Shaping a Minibinder Against an Alphaproteobacterial Globin

A leucine on a surface loop is the landmark of this site on the target, a globin domain-containing protein from Alphaproteobacteria. Charged residues share its loop, and neighboring helices complete the surface offered to a 90-residue minibinder. Every structure and effect on binding described here is a prediction model's plausible estimate, not a measurement.

Target sequence: MSAVETTINPIEECLERIAEIHGDPTDLVYQRLFAKHPEMRELFLLDRDNSVKGNMLAQVIECFLDFTGDKHYATSLIATEKINHDQIGVPPETFETFFITVVETFREILGEHWTDHDERTWTNLIADLSKAVAQQ

Starting binder sequence: SPYEEYIMEAVFDVGDFRFEVEVEYLKKLKAYAGQLDISRIDSGEPLLRDIIYFRLDPAAEDLPDDEKKERILEKVRANLEVQANHLANR

Modelled complex:
């Protein structure tokens, strides 16, 4: 038995550090999102107890993890959210905006603990996810 | 509210899930929103809350209220079938 057979997913490892250093990043993610993209507040007007915002972020994090593997959940989530957004004319680049905002928030939380490896890992993940959103 | 108008409530059972839906019209988005409370049918266990959005065809917006509500329900059910399929894949 060797360490190679128990390799840690770098996305999962980073998320563990986020949880350890800060805990739940939900408030910071949405604070950043609405500061940079105030028009997106309209999509959450009815979410008065913040449960939809929390659930959405949790689903996106699960999507990030799944996209490092078989991608079945990630593909299903993207398809579902595209249908919902297409009905009201929200462009698909909104998905990338949200993904970028989450990663920017993680980078801010980790600060000096954000490594060059983290940067490459997350940059590659967002690029692949954005390509998948565009192809669906 | 000057920002939204209540339309209707409904309950849908789709797949293994129960969706309790409140539909409002969002004046700024010029779109309908369905607030969802989602639970499992077999246990009644709450799973999550979500929001779906949709618009009607312009011709449907001119229909009498009862007919318009039927078109709203059709849009809601179509969205919920997609949601239920995604939840089943978790």
């Amino acid at each position: 038995m060797s360490a190679v057979e128990t390799t840690i997913n770098p996305i999962e490892e980073c998320l563990e550090r986020i949880a350890e250093i800060h805990g739940d990043p939900t408030d910071l993610v949405y604070q950043r999102l609405f500061a940079k993209h105030p028009e997106m507040r309209e999509l959450f007007l009815l979410d008065r107890d913040n449960s939809v915002k929390g659930n959405m972020l949790a689903q996106v994090i699960e999507c990030f993890l799944d996209f490092t593997g078989d991608k079945h959940y990630a593909t299903s989530l993207i398809a579902t959210e595209k249908i919902n957004h297409d009905q009201i004319g929200v462009p698909p680049e909104t998905f990338e905006t949200f993904f970028i905002t989450v990663v920017e928030t993680f980078r801010e939380i980790l600060g000096e603990h954000w490594t060059d490896h983290d940067e490459r890992t997350w940059t590659n993940l967002i690029a692949d996810l954005s390509k998948a959103v565009a192809q669906q | 509210s000057p920002y939204e108008e209540y339309i209707m409530e409904a309950v849908f059972d789709v797949g293994d899930f129960r969706f309790e839906v409140e539909v409002e019209y969002l004046k700024k988005l010029k779109a309908y929103a369905g607030q969802l409370d989602i639970s499992r049918i077999d246990s009644g266990e709450p799973l999550l809350r979500d929001i779906i959005y949709f618009r009607l065809d312009p011709a449907a917006e001119d229909l009498p209220d009862d007919e318009k509500k039927e078109r709203i329900l059709e849009k809601v059910r179509a969205n919920l079938e997609v949601q239920a399929n995604h939840l089943a894949n978790r």

The binder's strands cover that leucine, Leu46, while its second helix lies along the target helix bearing Thr80 and Asn84. Each trial mutates the baseline, meaning the best design so far, and only improvements are carried forward.

Trial 1 combines p.Tyr53Trp and p.Lys75Ala. Binder Tyr53 rests on target Leu43 and Ile88 and hydrogen bonds to Leu43 and Asn84; binder Lys75 has no lasting contact. Introducing the pair keeps the predicted affinity about level. Tryptophan preserves these contacts and adds target His85, suggesting that either aromatic ring serves.

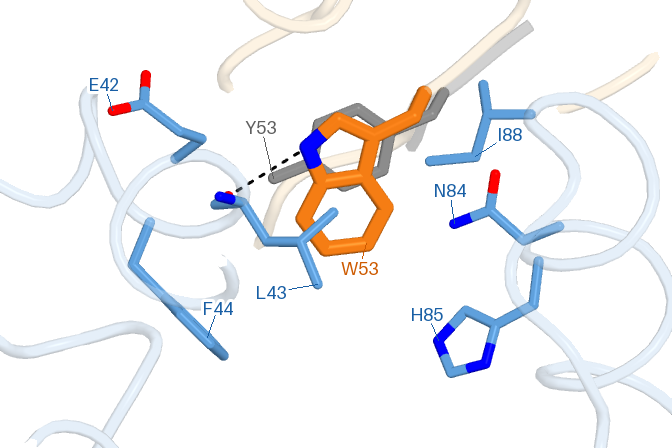
Mutation p.Tyr53Trp, with the old side chain gray, the new one orange, and target residues including Leu43, His85 and Ile88 blue. In every panel, a dashed line is a polar contact in that particular model; the discussion ignores those that don't recur across predictions.

Trial 2 makes p.Leu48Glu in a binder loop that leans on target Asn55. After this mutation, the binder is expected to bind about as before. Glutamate hydrogen bonds to target Gln59, but binder Arg90 loses its salt bridge to target Glu62, so gains and losses may cancel.

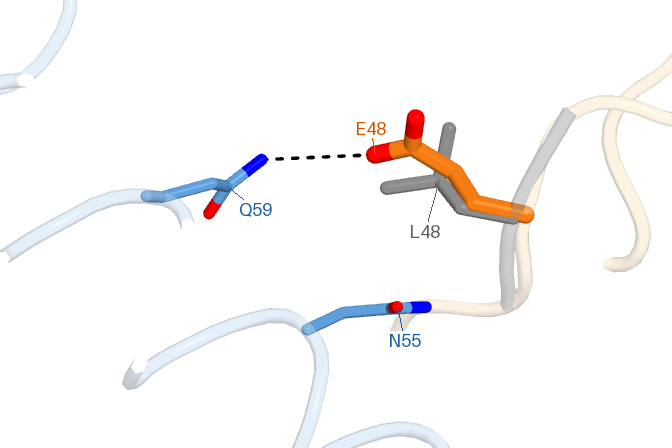
Mutation p.Leu48Glu beside target Asn55 and Gln59.

Trial 3 makes p.Gln35Leu on the binder's third strand, where glutamine lies against target Leu46. For this variant, the predicted strength of binding grows greatly, and it becomes the baseline. The new leucine meets the same partner, probably giving a snug hydrophobic fit without the cost of stripping water from a polar amide.

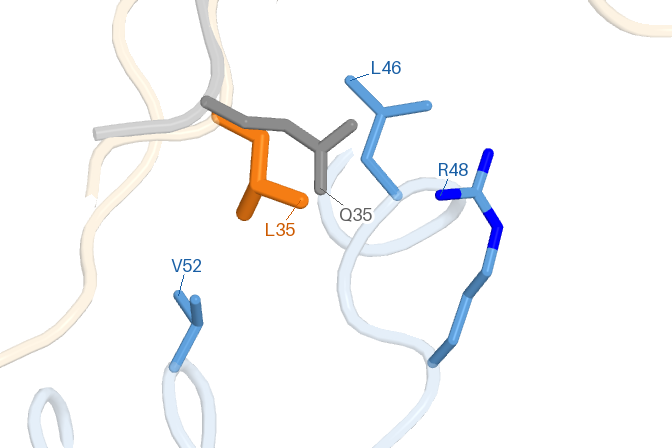
Mutation p.Gln35Leu with target Leu46, Arg48 and Val52.

Trial 4 pairs p.Glu22Arg with p.Leu35Ile. Binder Glu22 grazes target Arg48, and binder Leu35 covers target Leu46. Introducing both sharply lowers the predicted affinity. Isoleucine still reaches Leu46, while the arginine finds no stable partner. Branching near the backbone may spoil the fit, or the new positive charge may repel target Arg48; the trial cannot separate the two.

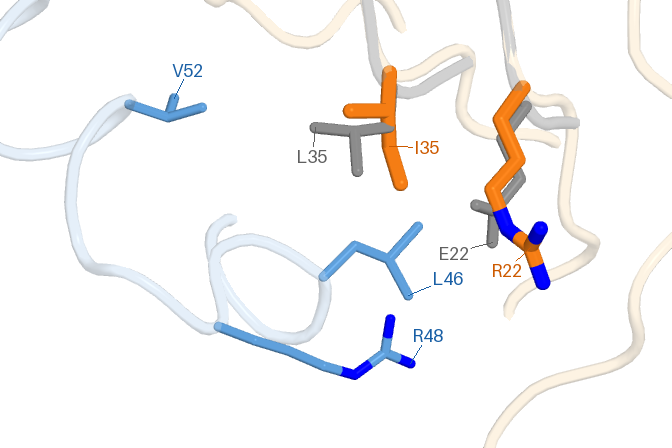
Mutations p.Leu35Ile and p.Glu22Arg near target Leu46, Arg48 and Val52.

Trial 5 makes p.His86Gln in the binder's second helix. The histidine touches target Tyr73, Ser76, Leu77 and Thr80, with a hydrogen bond to Ser76. After the change, the binder is predicted to bind more loosely. Glutamine retains only Leu77 and Thr80, which suggests that a flat ring fills this patch better than a flexible chain.

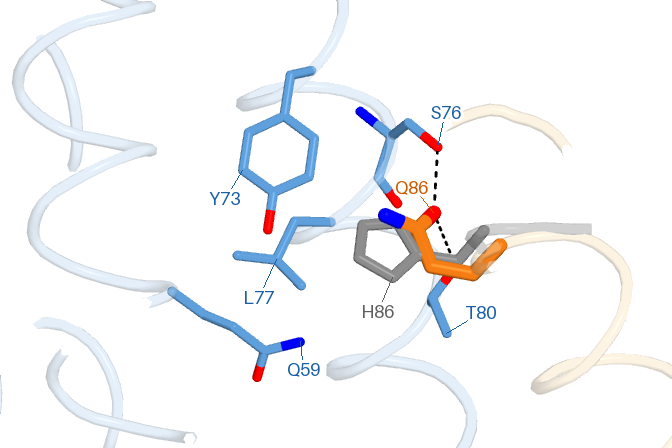
Mutation p.His86Gln among target Tyr73, Ser76, Leu77 and Thr80.

Trial 6 makes p.Arg90Lys at the binder's C terminus, where arginine pairs with target Glu62 and rests on target Tyr73. For this variant, the computed strength of binding persists. Lysine keeps both interactions, so either long, positive side chain appears adequate.

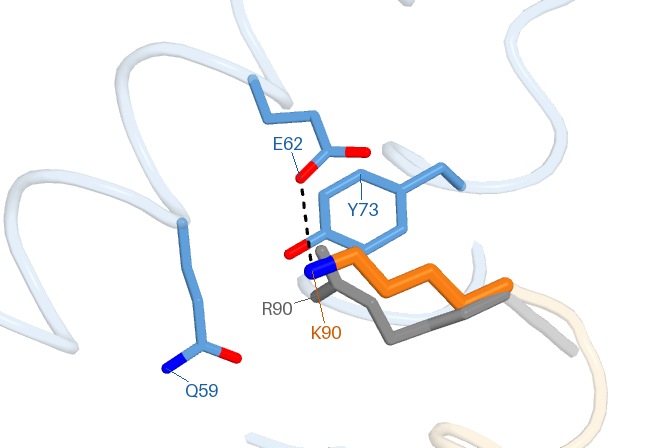
Mutation p.Arg90Lys beside target Glu62 and Tyr73.

Trial 7 combines p.Glu22Asp, at the fringe of target Arg48, with p.Leu35Lys, over target Leu46. After these mutations, the binder is expected to bind far more loosely. Aspartate makes no lasting contact, while lysine touches target Leu46 and Val52 and hydrogen bonds to the Leu46 backbone. Partly burying a charge may cost more than that bond repays, though the aspartate could also contribute.

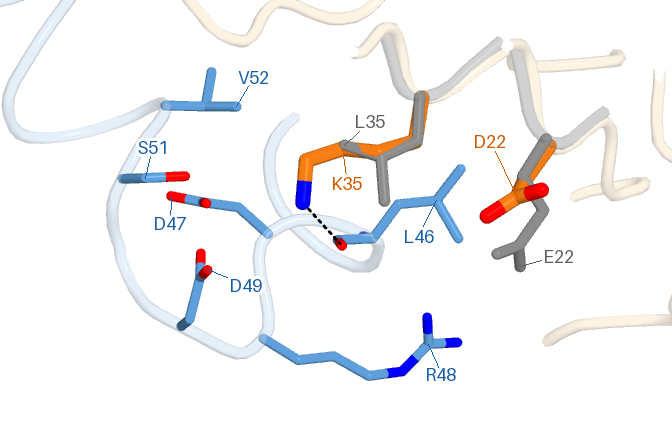
Mutations p.Leu35Lys and p.Glu22Asp near target Leu46, Arg48 and Val52.

Trial 8 makes p.Leu48Arg, replacing the binder leucine that meets target Asn55. Introducing it leaves the expected affinity much the same. Arginine also lies against Asn55. Since either charge is tolerated, this position is probably open to solvent.

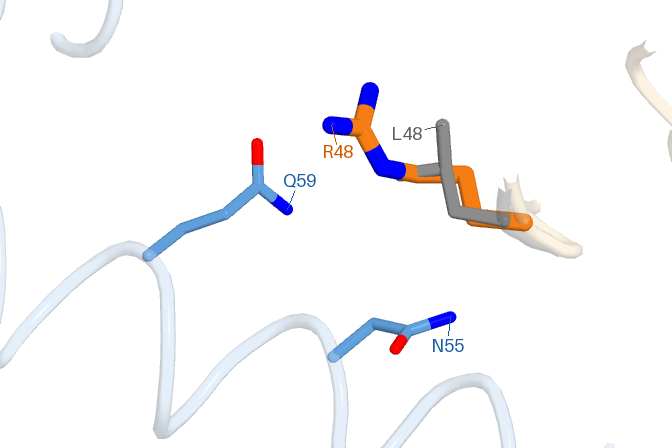
Mutation p.Leu48Arg beside target Asn55 and Gln59.

Trial 9 joins p.Glu24Asp and p.Leu35Asp. Both original binder residues touch target Leu46, and the glutamate also forms a salt bridge with target Arg48. For this variant, the modelled strength of binding shrinks severely. The aspartates scarcely reach Leu46, and the bridge disappears. Two short, charged side chains presumably make a poor cover for a hydrophobic one.

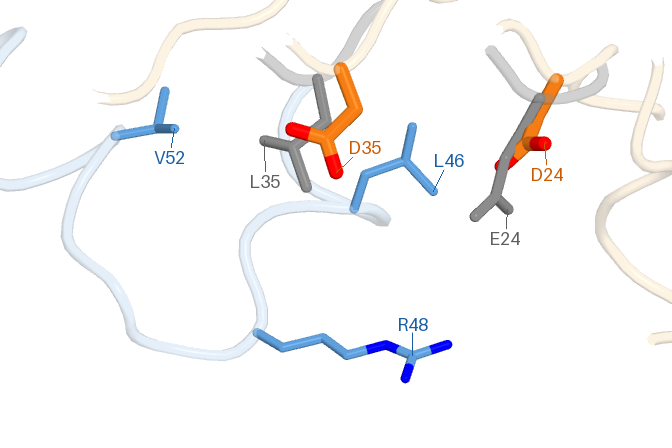
Mutations p.Glu24Asp and p.Leu35Asp with target Leu46, Arg48 and Val52.

Trial 10 pairs p.Phe54Ile with p.His86Ala. Binder Phe54 skims target Gln87 and Ile88, while binder His86 spans the target patch from Tyr73 to Thr80. Introducing both lowers the predicted affinity. Isoleucine only brushes Gln87, and alanine keeps just target Ser76. Loss of the histidine ring is a plausible cause, in line with trial 5, but is not isolated here.

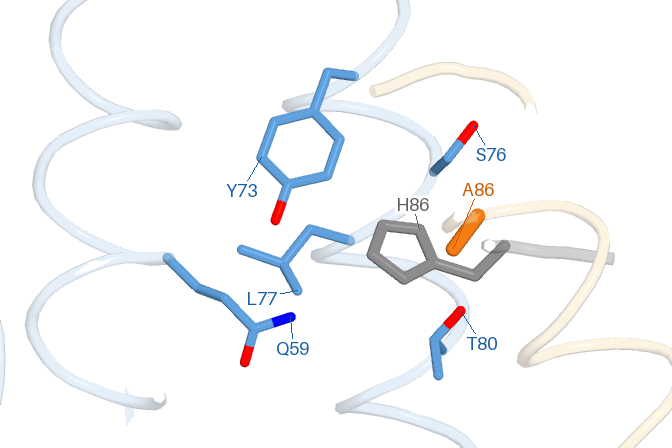
Mutation p.His86Ala among target Tyr73, Ser76, Leu77 and Thr80.

Trial 11 combines p.Leu48Pro and p.Asn79Gln. Binder Leu48 contacts target Asn55, and binder Asn79, on the second helix, hydrogen bonds to target Gln87. After these mutations, the binder is predicted to bind tighter, and both enter the baseline. Proline stays against Asn55, while glutamine lies along Gln87 and hydrogen bonds to target Asn84. Elsewhere, the binder gains contacts with target Leu45 and Leu46. A stiffer loop, a longer reach or both could be responsible.

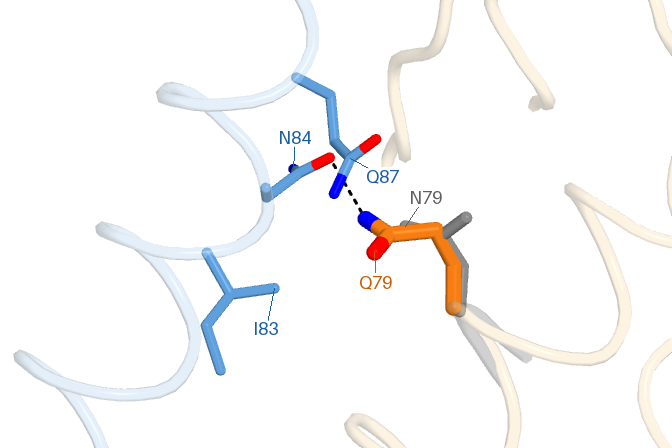
Mutation p.Asn79Gln with target Ile83, Asn84 and Gln87.

Trial 12 joins p.Asp50Thr and p.His86Phe. Binder Asp50, on the fifth strand, sits near the similarly charged target Glu81, and binder His86 occupies the patch beside target Tyr73. For this variant, the predicted strength of binding grows, so both mutations are carried forward. Threonine grazes target Val52, and phenylalanine covers the whole patch without histidine's hydrogen bond. The gain may come from relieved repulsion, a more hydrophobic ring or the two together.

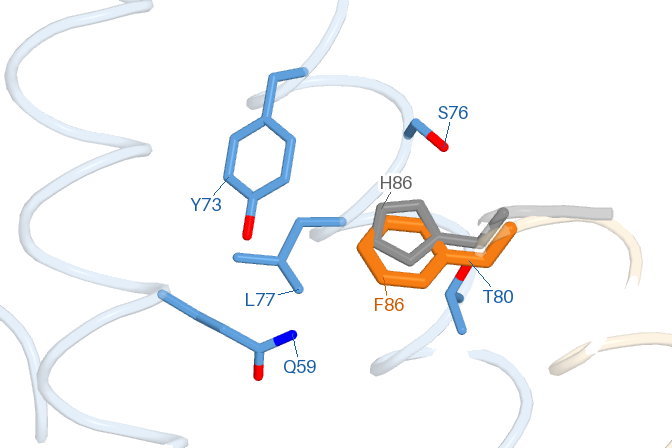
Mutation p.His86Phe among target Tyr73, Ser76, Leu77 and Thr80.

Trial 13 makes p.Glu24Asp alone, shortening a second-strand binder residue that contacts target Leu46 and Arg48. Introducing it roughly keeps the computed affinity. Aspartate retains both partners, although binder Glu4 loses its own bridge to Arg48. This points to p.Leu35Asp as the main liability in trial 9, with the caution that the baseline has since changed.

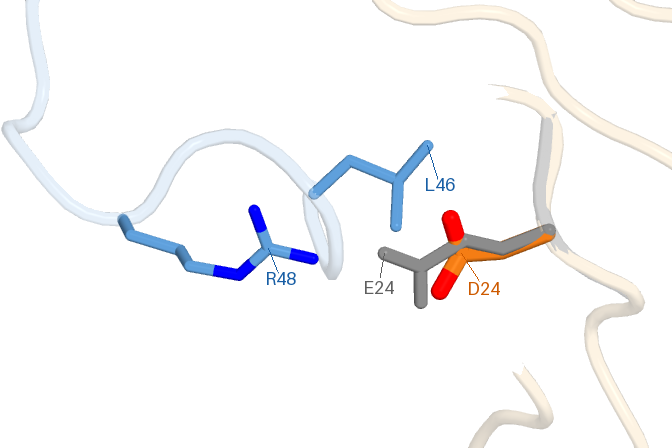
Mutation p.Glu24Asp beside target Leu46 and Arg48.

Trial 14 pairs p.Glu4Tyr with p.Leu29Tyr. Binder Glu4, on the first strand, touches target Leu45 and bridges to target Arg48; binder Leu29, in a loop, meets target Glu42. After these mutations, the binder is expected to bind more loosely. Its Tyr4 keeps only Leu45, while its Tyr29 adds target Leu43 and a hydrogen bond to the backbone of target Glu39. Binder Leu26 and Ala33 both lose touch with target Leu46, which together with the missing salt bridge may outweigh the additions.

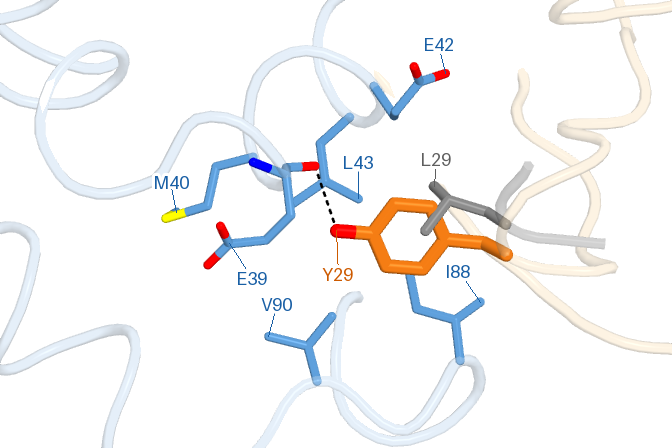
Mutation p.Leu29Tyr near target Glu39, Glu42 and Leu43.

Trial 15 combines p.Ile51Val and p.Tyr53Lys on the binder's fifth strand. The isoleucine contacts target Leu46 and Val52, the tyrosine contacts target Leu43, Asn84 and Ile88, and both backbones hydrogen bond to Asn84. For this variant, the expected strength of binding shrinks. Valine keeps only Val52, lysine keeps Leu43 and Ile88, and both bonds to Asn84 vanish. The bulkier originals probably help seat the strand, though their separate shares are unknown.

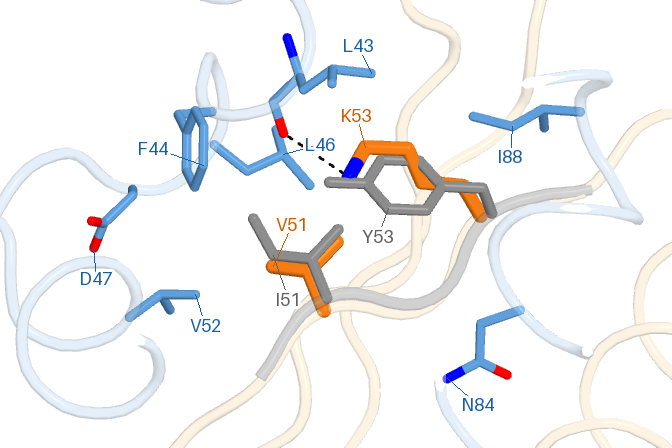
Mutations p.Tyr53Lys and p.Ile51Val with target Leu43, Leu46, Val52, Asn84 and Ile88.

Trial 16 joins p.Leu35Glu and p.Ile51Tyr, replacing two binder residues that press against target Leu46. Introducing them greatly lowers the predicted affinity. Tyrosine adds hydrogen bonds to the target backbone at Leu46 and Asp47, but glutamate finds no stable contact, and binder Glu22 and Glu24 lose salt bridges to target Arg48. Removing the leucine is again a likely cause, although the large ring may also disturb the loop.

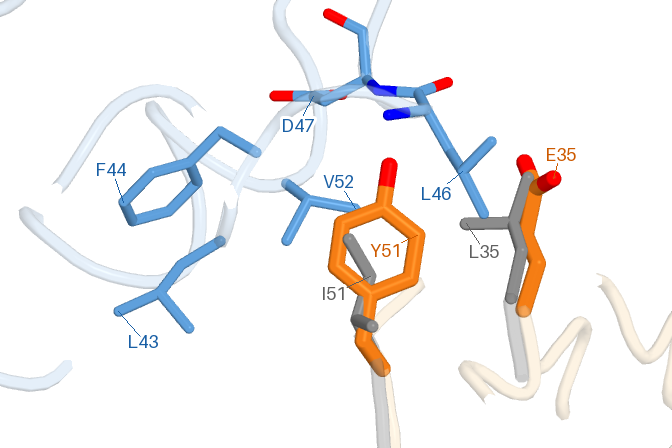
Mutations p.Ile51Tyr and p.Leu35Glu near target Leu46, Asp47 and Val52.

Trial 17 makes p.Gln79Thr, where the binder's glutamine hydrogen bonds to target Asn84 and lies along target Gln87. After this mutation, the binder is predicted to bind much as before. Threonine hardly reaches either residue, so those contacts seem dispensable. The gain in trial 11 may therefore owe more to the proline, which is not tested alone.

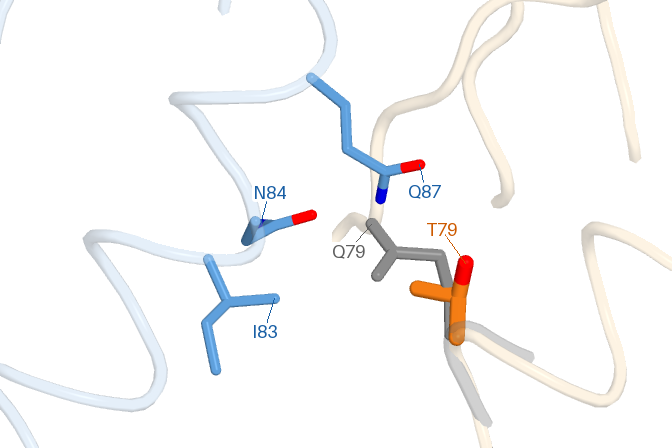
Mutation p.Gln79Thr with target Ile83, Asn84 and Gln87.

Trial 18 pairs p.Lys69Glu with p.Phe86Arg in the binder's second helix. The lysine has no regular target partner, while the phenylalanine covers target Tyr73, Ser76, Leu77 and Thr80. For this variant, the modelled strength of binding shrinks. Arginine holds only Leu77 and Thr80, as glutamine does in trial 5. The missing ring is the likelier explanation, though the charge reversal cannot be excluded.

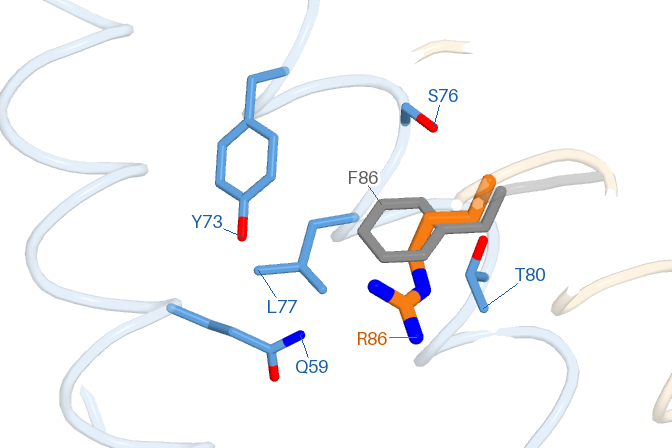
Mutation p.Phe86Arg among target Tyr73, Ser76, Leu77 and Thr80.

The best design in the series is the baseline from trial 12, carrying p.Gln35Leu, p.Leu48Pro, p.Asp50Thr, p.Asn79Gln and p.His86Phe. It is predicted to bind far better than the start, and its interface is modelled with confidence.

Final binder sequence: SPYEEYIMEAVFDVGDFRFEVEVEYLKKLKAYAGLLDISRIDSGEPLPRTIIYFRLDPAAEDLPDDEKKERILEKVRAQLEVQANFLANR

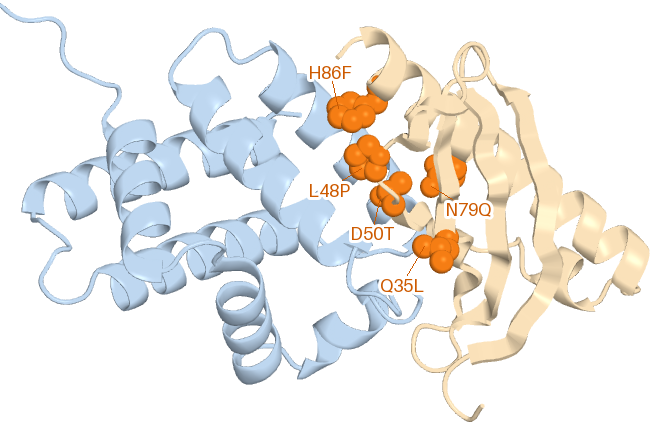
The whole final complex, with the target pale blue, the binder pale orange and the side chains that differ from the start as orange spheres.

Above all, the predictions favor a well-fitted hydrophobic cover for target Leu46, with leucine at binder position 35 supported by binder Leu26, Ala33 and Ile51. Glutamine at 35 fares much worse, as does every double mutant placing a charge or even isoleucine there. They also favor an aromatic ring at binder position 86, against target Tyr73 and Leu77, over glutamine, alanine or arginine. On the binder's fifth strand, isoleucine at 51 and tyrosine or tryptophan at 53 suit the target's nonpolar residues while the backbone bonds to target Asn84.

Around this core, the favored design keeps acidic residues facing target Arg48, a neutral residue at binder position 50 and proline at 48, although these preferences rest on paired mutations. Binder positions 48, 79 and 90 accept some substitution with little predicted effect. The main thing to avoid is giving up close contact with target Leu46, even in exchange for extra hydrogen bonds.